The target is a DUF317 domain-containing protein from Streptomyces, possibly just one domain of it. Its binding site spans several strands and their neighbouring loops, mixing aromatic, aliphatic and charged side chains. The binder is a nanobody, with three binding loops, CDR1 to CDR3.

Target sequence: MSTMTAQMSSDGGPWRLYVVLYGETEWPTFRWELPGPVPTGAERRAVLDLLGYEVAPGAAWSWSEDSRDPDDDATATILIAAVGVRPISEGR

Starting nanobody: EVQLVESGGGVVQPGGSLRLSCVASRITSTLFGVAWYRQTPGNQRDWLATILENGNTGYADSVKGRFTVSRDNAKNTVYLQMNSLRPEDTALYYCRDSVNGYWGQGTLVTVSS

Computed backbone of the complex, before any changes:
Amino acid sequence: MSTMTAQMSSDGGPWRLYVVLYGETEWPTFRWELPGPVPTGAERRAVLDLLGYEVAPGAAWSWSEDSRDPDDDATATILIAAVGVRPISEGR
Amino acid sequence: EVQLVESGGGVVQPGGSLRLSCVASRITSTLFGVAWYRQTPGNQRDWLATILENGNTGYADSVKGRFTVSRDNAKNTVYLQMNSLRPEDTALYYCRDSVNGYWGQGTLVTVSS
């Protein structure tokens, strides 16, 4: 019923994708090893599946960006993507 | 190597306020998801509040309305504003980077008349 949030972010280094579990000390997380292009939709779905999650019905990725120093746009860009997710249902 | 450093703890009277700070030891390290916890002797750490890199927040019911978490990316710092403090808020307060798994050393808050 409740939709949880997954976020994927980079500050110019390797991407990381995590499922936000407020109140938990351990979050399902995947870290790419090297900096690289934005992970594709298929890559994101594969990582979510590995973590035990799927994109919730009707959910779409939303993007935001900022500079590391918001007053200095020459500093590293921080890219953040978020999507509603849910645990993978059993029933197959 | 990245370490988190808490500061701002101290002794206040009931009803008082304090602002705690959590800063990464390396200015170039991005703080992605930062959570505040507190701990009393003999007990597990209790989650209080979390702020994500996009500004989204979550709060434990016990502190909702009294505590506010915020961030200042230019200073690479996360704050916990604690208002209407009560004796039961006395604890060692920690911050944690929930994405990378780093903990701070803790800062002591004592609420005592």

Numbering runs sequentially along each chain rather than following an antibody scheme. All structures and outcomes here are computed predictions, untested by experiment. Each design edits the nanobody that is best so far, the incumbent, and is compared with it.

## Design 1: position 98

Problem: Is p.Ser98Gln expected to keep, gain or lose binding?

Solution: It is likely to gain a great deal, and becomes the incumbent. In CDR3, Ser98 rests against target Trp27. Glutamine preserves that contact and adds hydrogen bonds to the target backbone at Glu24 and Thr25. Its longer reach and polar tip probably explain the gain, even though framework Tyr37 and Trp103 slip off target Thr25.

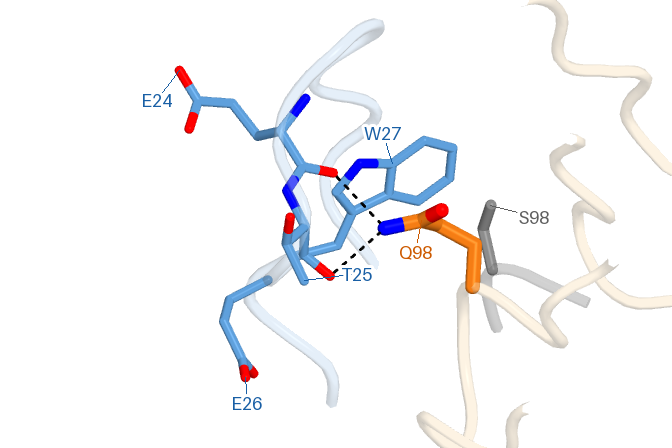
Close-up of p.Ser98Gln (old side chain gray, new orange) with target residues Glu24 to Trp27 (blue). Dashes in these pictures mark polar contacts in a single prediction; the text follows the consensus of the predictions, so the two can differ.

## Design 2: positions 31, 52, 58

Problem: Does p.Leu31Phe + p.Leu52Ile + p.Gly58Trp hold the target more tightly?

Solution: Seemingly not; its predicted grip stays similar, and the incumbent stands. Binder position 31 makes no lasting contact either way, and Ile52 meets target Val20 and Trp27 as leucine does. Trp58 adds packing against target Val20 and Tyr22, with no net benefit.

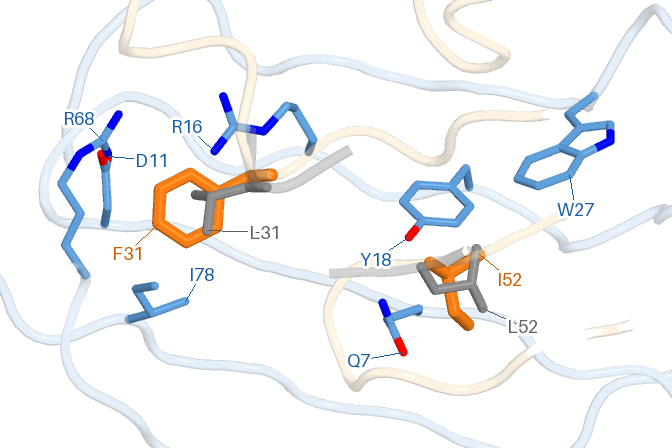
Close-up of p.Leu52Ile + p.Leu31Phe with target residues including Tyr18, Trp27 and Arg68.

## Design 3: position 57

Problem: Is binding enhanced by p.Thr57Met?

Solution: No, predicted binding is essentially unaltered, so the edit is dropped. Both side chains only graze target Tyr22, suggesting that this CDR2 position is peripheral.

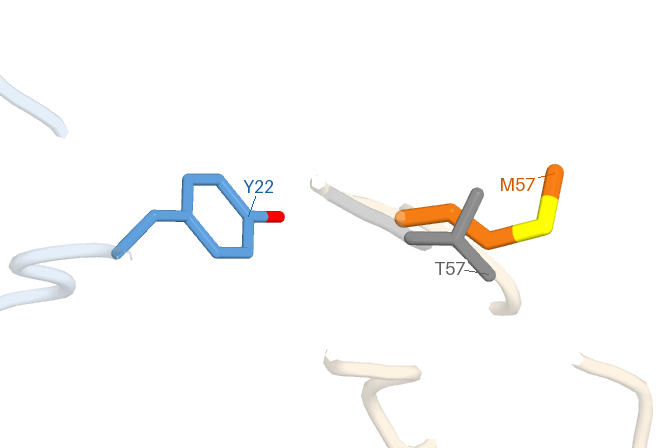
Close-up of p.Thr57Met beside target Tyr22.

## Design 4: positions 50, 54, 98

Problem: Should p.Thr50Phe + p.Asn54His + p.Gln98Ile keep, gain or lose binding?

Solution: It is likely to lose heavily, and is discarded. No reliable bound structure emerges. In the incumbent, Thr50 sits against target Tyr22 and Trp27, where phenylalanine might be crowded, and Asn54 hydrogen-bonds to target Gln7. Isoleucine cannot reproduce Gln98's side-chain hydrogen bonds. Any of these could matter.

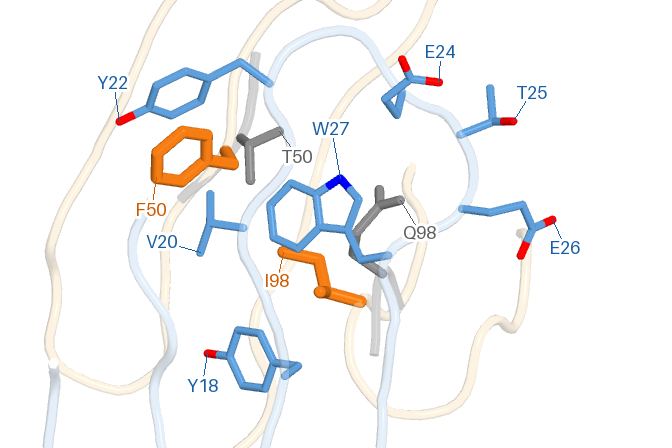
Close-up of p.Gln98Ile + p.Thr50Phe with target residues including Tyr22, Glu24, Thr25 and Trp27.

## Design 5: positions 28, 33, 50

Problem: Does p.Thr28Tyr + p.Gly33Ala + p.Thr50Arg grip more tightly?

Solution: Seemingly not; its predicted grip loosens, and the incumbent stays. Tyr28 loses threonine's faint contacts, while Ala33 gains packing against target Tyr18 and Trp27. Arg50 keeps target Trp27 but loses Tyr22, and the binder's Gln98 loses its bond to target Glu24. A long, charged side chain may suit this aromatic patch poorly.

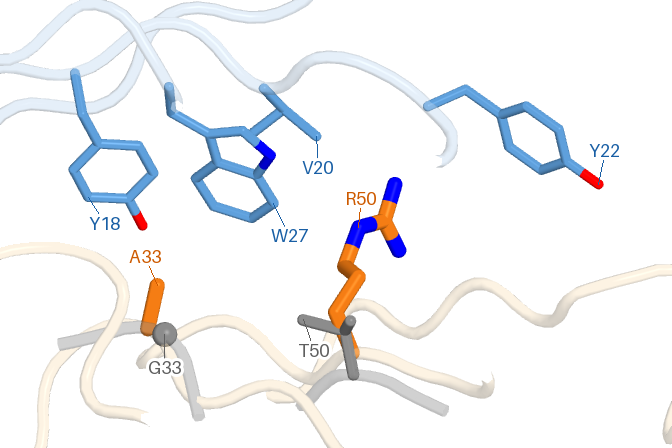
Close-up of p.Thr50Arg + p.Gly33Ala with target Tyr18, Val20, Tyr22 and Trp27.

## Design 6: positions 31, 32, 58

Problem: Does p.Leu31His + p.Phe32Lys + p.Gly58Val enhance binding?

Solution: No, predicted binding is greatly diminished, and the design is dropped. Its placement is uncertain. Of the three original residues, only Phe32 makes a firm contact, against target Arg16. Lysine there could bring two positive charges together, though that edit is not isolated.

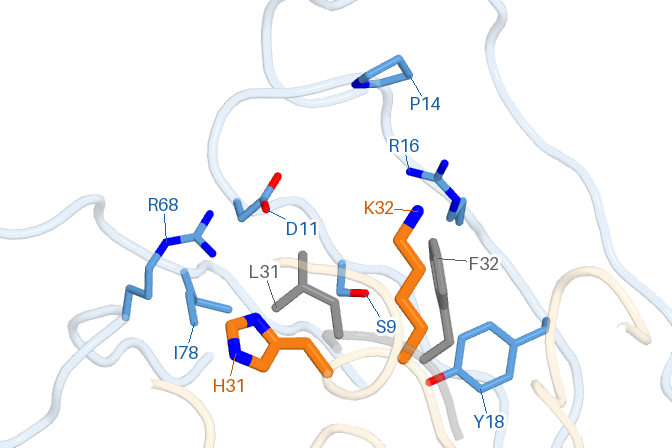
Close-up of p.Phe32Lys + p.Leu31His, overlaid on the incumbent's pose, with target residues including Ser9, Arg16 and Tyr18.

## Design 7: positions 28, 52, 57

Problem: What is expected of p.Thr28His + p.Leu52Tyr + p.Thr57Ile?

Solution: A large loss of binding is likely, so the incumbent remains. No dependable complex is predicted. Both threonines are marginal to the interface, whereas Leu52 lies against target Val20 and Trp27. A rigid tyrosine ring may fit there less well than an aliphatic chain.

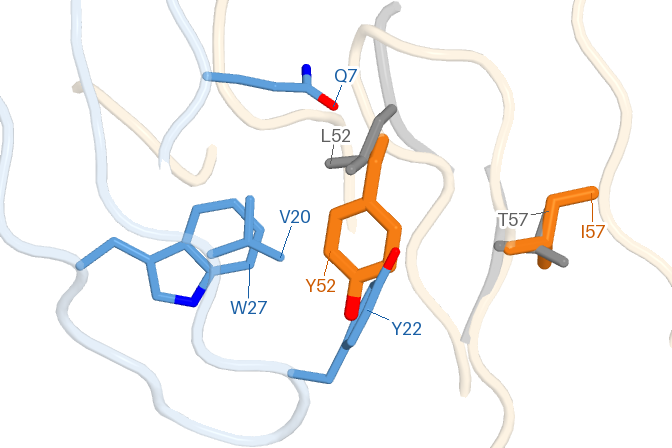
Close-up of p.Leu52Tyr + p.Thr57Ile, overlaid on the incumbent's pose, with target Gln7, Val20, Tyr22 and Trp27.

## Design 8: positions 52, 56, 96

Problem: Does p.Leu52Ile + p.Asn56Lys + p.Arg96Leu hold on more tightly?

Solution: Seemingly not; its modelled grip loosens sharply, and it is set aside. Ile52 keeps leucine's contacts, and position 56 stays at the fringe. Leu96 still touches target Thr25 but gives up arginine's hydrogen bond to that residue's backbone and its salt bridge to target Glu26. These polar losses are the likeliest cause.

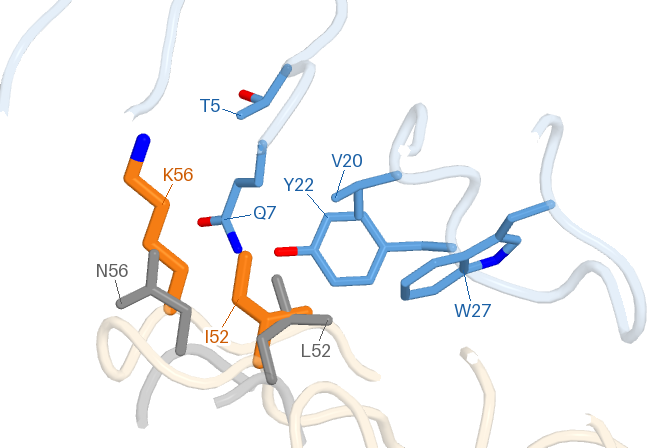
Close-up of p.Leu52Ile + p.Asn56Lys with target residues including Thr5, Val20, Tyr22 and Trp27.

## Design 9: positions 31, 54, 57

Problem: Is binding enhanced by p.Leu31Phe + p.Asn54Ser + p.Thr57Ile?

Solution: No, predicted binding is diminished, leaving the incumbent in place. Binder positions 31 and 57 remain largely uninvolved. The shorter Ser54 keeps asparagine's hydrogen bond to target Gln7 but no longer reaches Ile80. That may cost more than a new bond from binder Asn100 to target Arg16 returns.

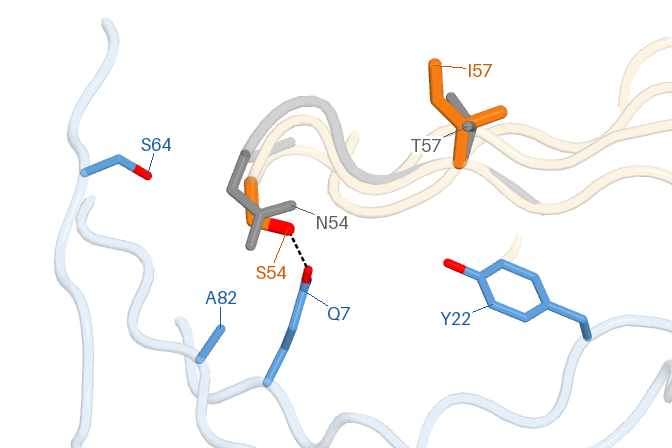
Close-up of p.Asn54Ser + p.Thr57Ile, with the old binder overlaid on the new pose, near target Gln7 and Tyr22.

## Design 10: positions 31, 96, 100

Problem: Is p.Leu31Asp + p.Arg96Tyr + p.Asn100Leu expected to keep, gain or lose binding?

Solution: It is likely to keep it at about the same level, so the incumbent stays. Asp31 makes no lasting contact, and Leu100 loses asparagine's hydrogen bond to target Arg31. Tyr96 forfeits the salt bridge but, unlike leucine, preserves the bond to the target's Thr25 backbone. That bond may matter more than the charge, although new contacts elsewhere could also compensate.

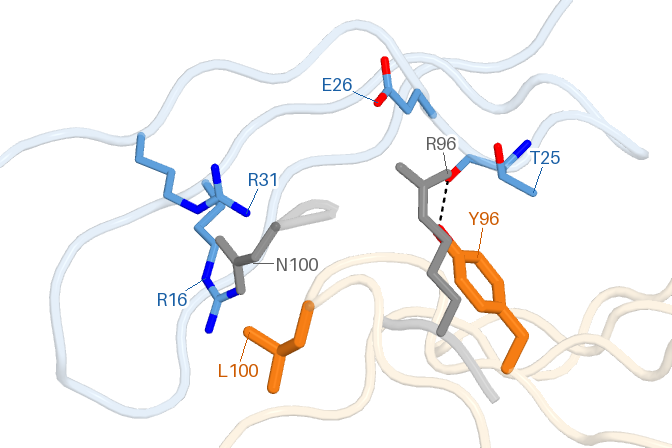
Close-up of p.Arg96Tyr + p.Asn100Leu with target Arg16, Thr25, Glu26 and Arg31.

## Design 11: positions 96, 98, 99

Problem: Does p.Arg96Thr + p.Gln98Tyr + p.Val99Trp tighten the hold?

Solution: Seemingly not; the predicted hold is far looser, and the edits are dropped. Thr96 loses all of arginine's contacts. Tyr98 bonds to the target backbone at Glu24 but not Thr25. Trp99 trades target Tyr18 for Thr29 and loses valine's backbone bond to target Arg31. The added bulk apparently cannot replace CDR3's hydrogen bonds.

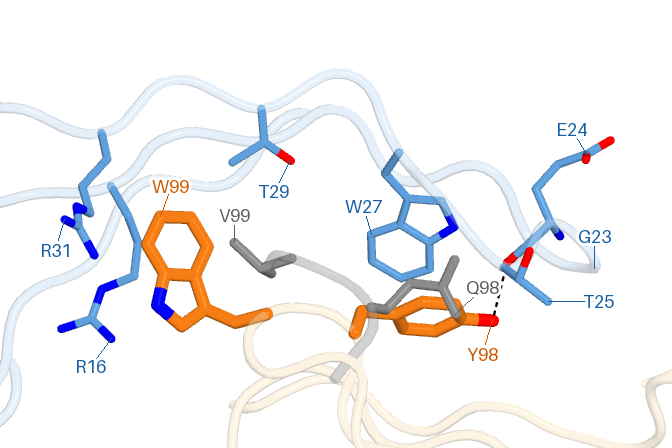
Close-up of p.Gln98Tyr + p.Val99Trp with target residues including Glu24, Thr25, Trp27 and Arg31.

## Design 12: positions 54, 98, 99

Problem: Is binding enhanced by p.Asn54Val + p.Gln98Trp + p.Val99His?

Solution: No, it is predicted to be much diminished, and the incumbent stands. The binder finds no trustworthy position. Valine lacks the amide with which Asn54 bonds to target Gln7, and rings replace two well-connected CDR3 residues. Their separate effects cannot be told apart.

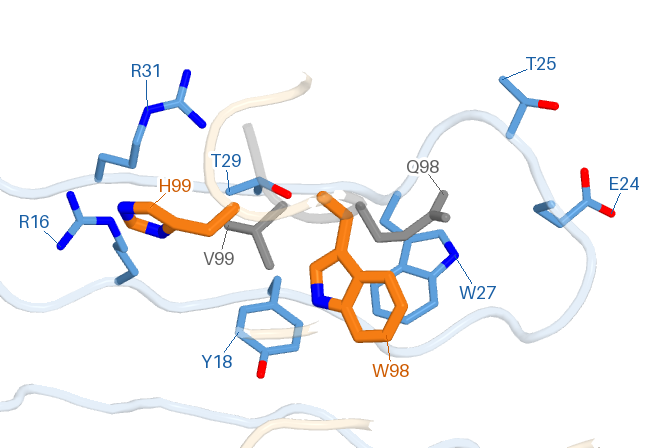
Close-up of p.Gln98Trp + p.Val99His, overlaid on the incumbent's pose, with target residues including Arg16, Tyr18, Thr25 and Trp27.

## Design 13: positions 30, 33, 101

Problem: Should p.Thr30Val + p.Gly33Ala + p.Gly101Ser keep, gain or lose binding?

Solution: It is likely to gain, and becomes the incumbent. Where Thr30 has no lasting contact in the preceding incumbent, Val30 nestles against target Asp11, Arg68 and Ile78, with a backbone hydrogen bond to Asp11. Ala33's methyl group adds packing against target Tyr18 and Trp27, while Ser101 only brushes target Glu26. Better CDR1 packing is a plausible explanation, although Ala33 also appears in the weaker design 5.

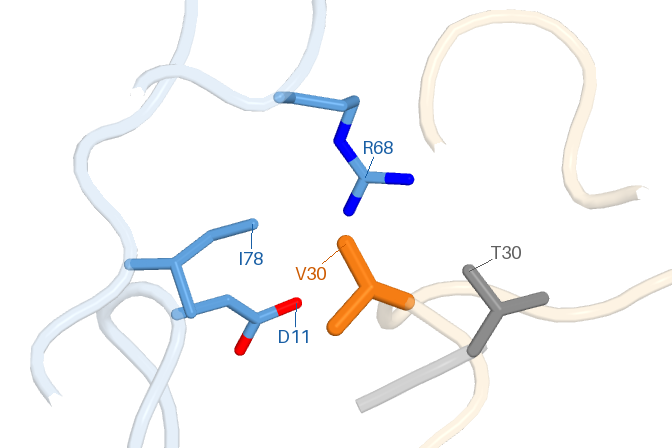
Close-up of p.Thr30Val with target Asp11, Arg68 and Ile78.

## Design 14: positions 30, 52, 53

Problem: Does p.Val30Thr + p.Leu52Met + p.Glu53Tyr hold on more tightly?

Solution: Seemingly yes; its predicted grip tightens, making it the incumbent. The restored Thr30 bonds to target Asp11 but packs less widely than valine. Flexible Met52 keeps target Val20 and Trp27, exchanging Gln7 for Tyr22.

Glu53's hydrogen bonds to target Gln7, Ser9 and Tyr18 give way to Tyr53's bond to Asp66 and packing against Ile78 and Ile80. Binder Phe32 leaves target Arg16 and joins it on those isoleucines, while binder Asn54 disengages. This hydrophobic cluster may outweigh the lost bonds, though no single edit can be credited.

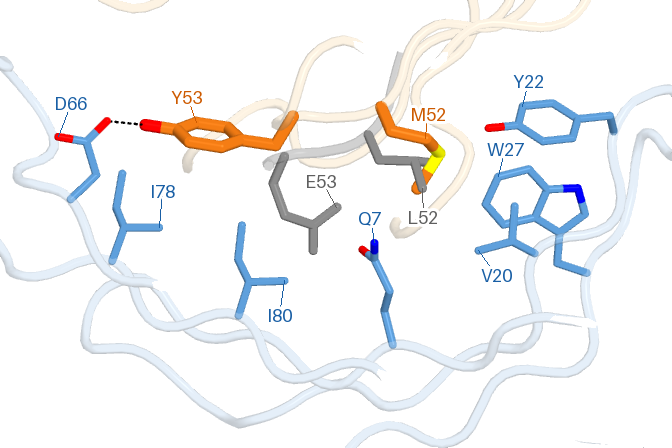
Close-up of p.Glu53Tyr + p.Leu52Met with target residues including Tyr22, Trp27, Asp66, Ile78 and Ile80.

## Design 15: positions 53, 96, 99

Problem: Does p.Tyr53Ile + p.Arg96His + p.Val99Ala enhance binding?

Solution: No, predicted binding falls steeply, and the incumbent stays. Ile53 keeps the target's isoleucines but cannot hydrogen-bond to its Asp66. His96 loses both of arginine's polar links, and the smaller Ala99 no longer reaches target Arg16 or Tyr18. Several anchors seem to weaken together.

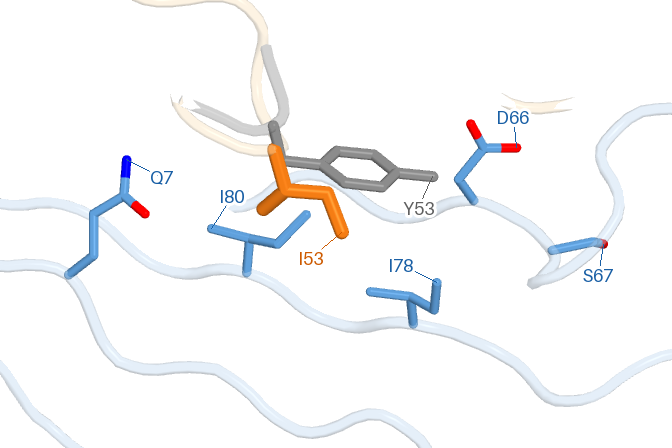
Close-up of p.Tyr53Ile with target residues including Asp66, Ile78 and Ile80.

## Design 16: positions 28, 58, 101

Problem: What is expected of p.Thr28Ser + p.Gly58Ala + p.Ser101Gly?

Solution: It is likely to bind about as well, and is not adopted. Binder positions 28 and 101 at most skim the target. Ala58 gains contact with target Tyr22, but as with Trp58, no net improvement follows.

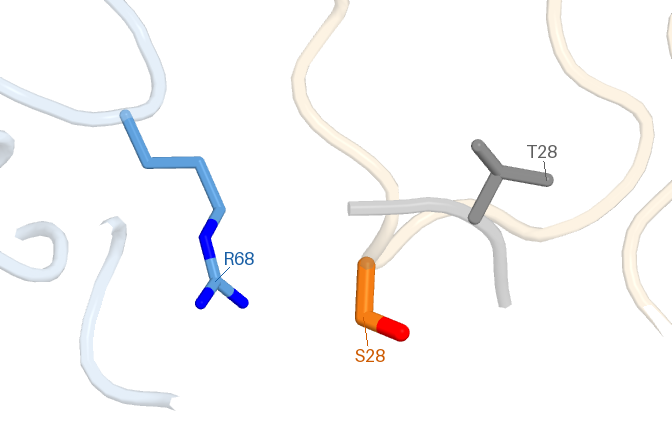
Close-up of p.Thr28Ser, with the old binder overlaid on the new pose, beside target Arg68.

## Design 17: positions 32, 53, 57

Problem: Does p.Phe32Ser + p.Tyr53Trp + p.Thr57Trp grip more tightly?

Solution: Seemingly not; its predicted grip loosens greatly, and it is discarded. Trp53 retains the bond to target Asp66 and contact with both isoleucines, and Trp57 stays peripheral. Ser32 loses phenylalanine's packing against target Ser9 to Asp11, Ile78 and Ile80, making the missing ring the leading suspect.

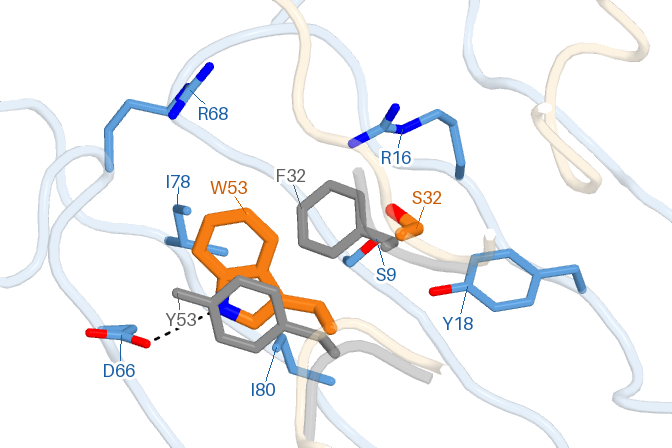
Close-up of p.Tyr53Trp + p.Phe32Ser with target residues including Ser9, Asp66, Ile78 and Ile80.

## What this target wants

The best design overall is design 14, carrying p.Gly33Ala + p.Leu52Met + p.Glu53Tyr + p.Ser98Gln + p.Gly101Ser. It is predicted to bind far better than the starting nanobody, with a confidently modelled interface.

Final nanobody: EVQLVESGGGVVQPGGSLRLSCVASRITSTLFAVAWYRQTPGNQRDWLATIMYNGNTGYADSVKGRFTVSRDNAKNTVYLQMNSLRPEDTALYYCRDQVNSYWGQGTLVTVSS

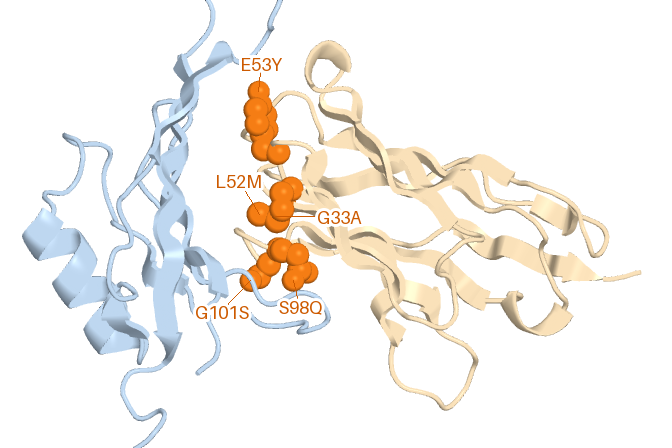
The final complex, with the target pale blue, the binder pale orange and side chains that differ from the start as orange spheres.

The predictions favor hydrogen bonds from CDR3 to the target's backbone at Glu24 and Thr25. Binder Gln98 is the only gain traced to a single edit. Position 96 seems to need a long donor, arginine or tyrosine, while Val99 packs against target Arg16 and Tyr18.

Around target Val20, Tyr22 and Trp27, they favor modest, uncharged binder side chains: Ala33, Thr50 and an aliphatic chain such as Met52. Over target Ile78 and Ile80, they favor the rings of binder Phe32 and Tyr53, the latter also bonding to target Asp66.

Judging from combined edits, the changes to avoid are bulk at binder position 50, rings at 52, 98 or 99, polar replacements for Phe32, and shorter side chains at 96. Varying binder positions 28, 31, 57 and 58 shows no predicted benefit.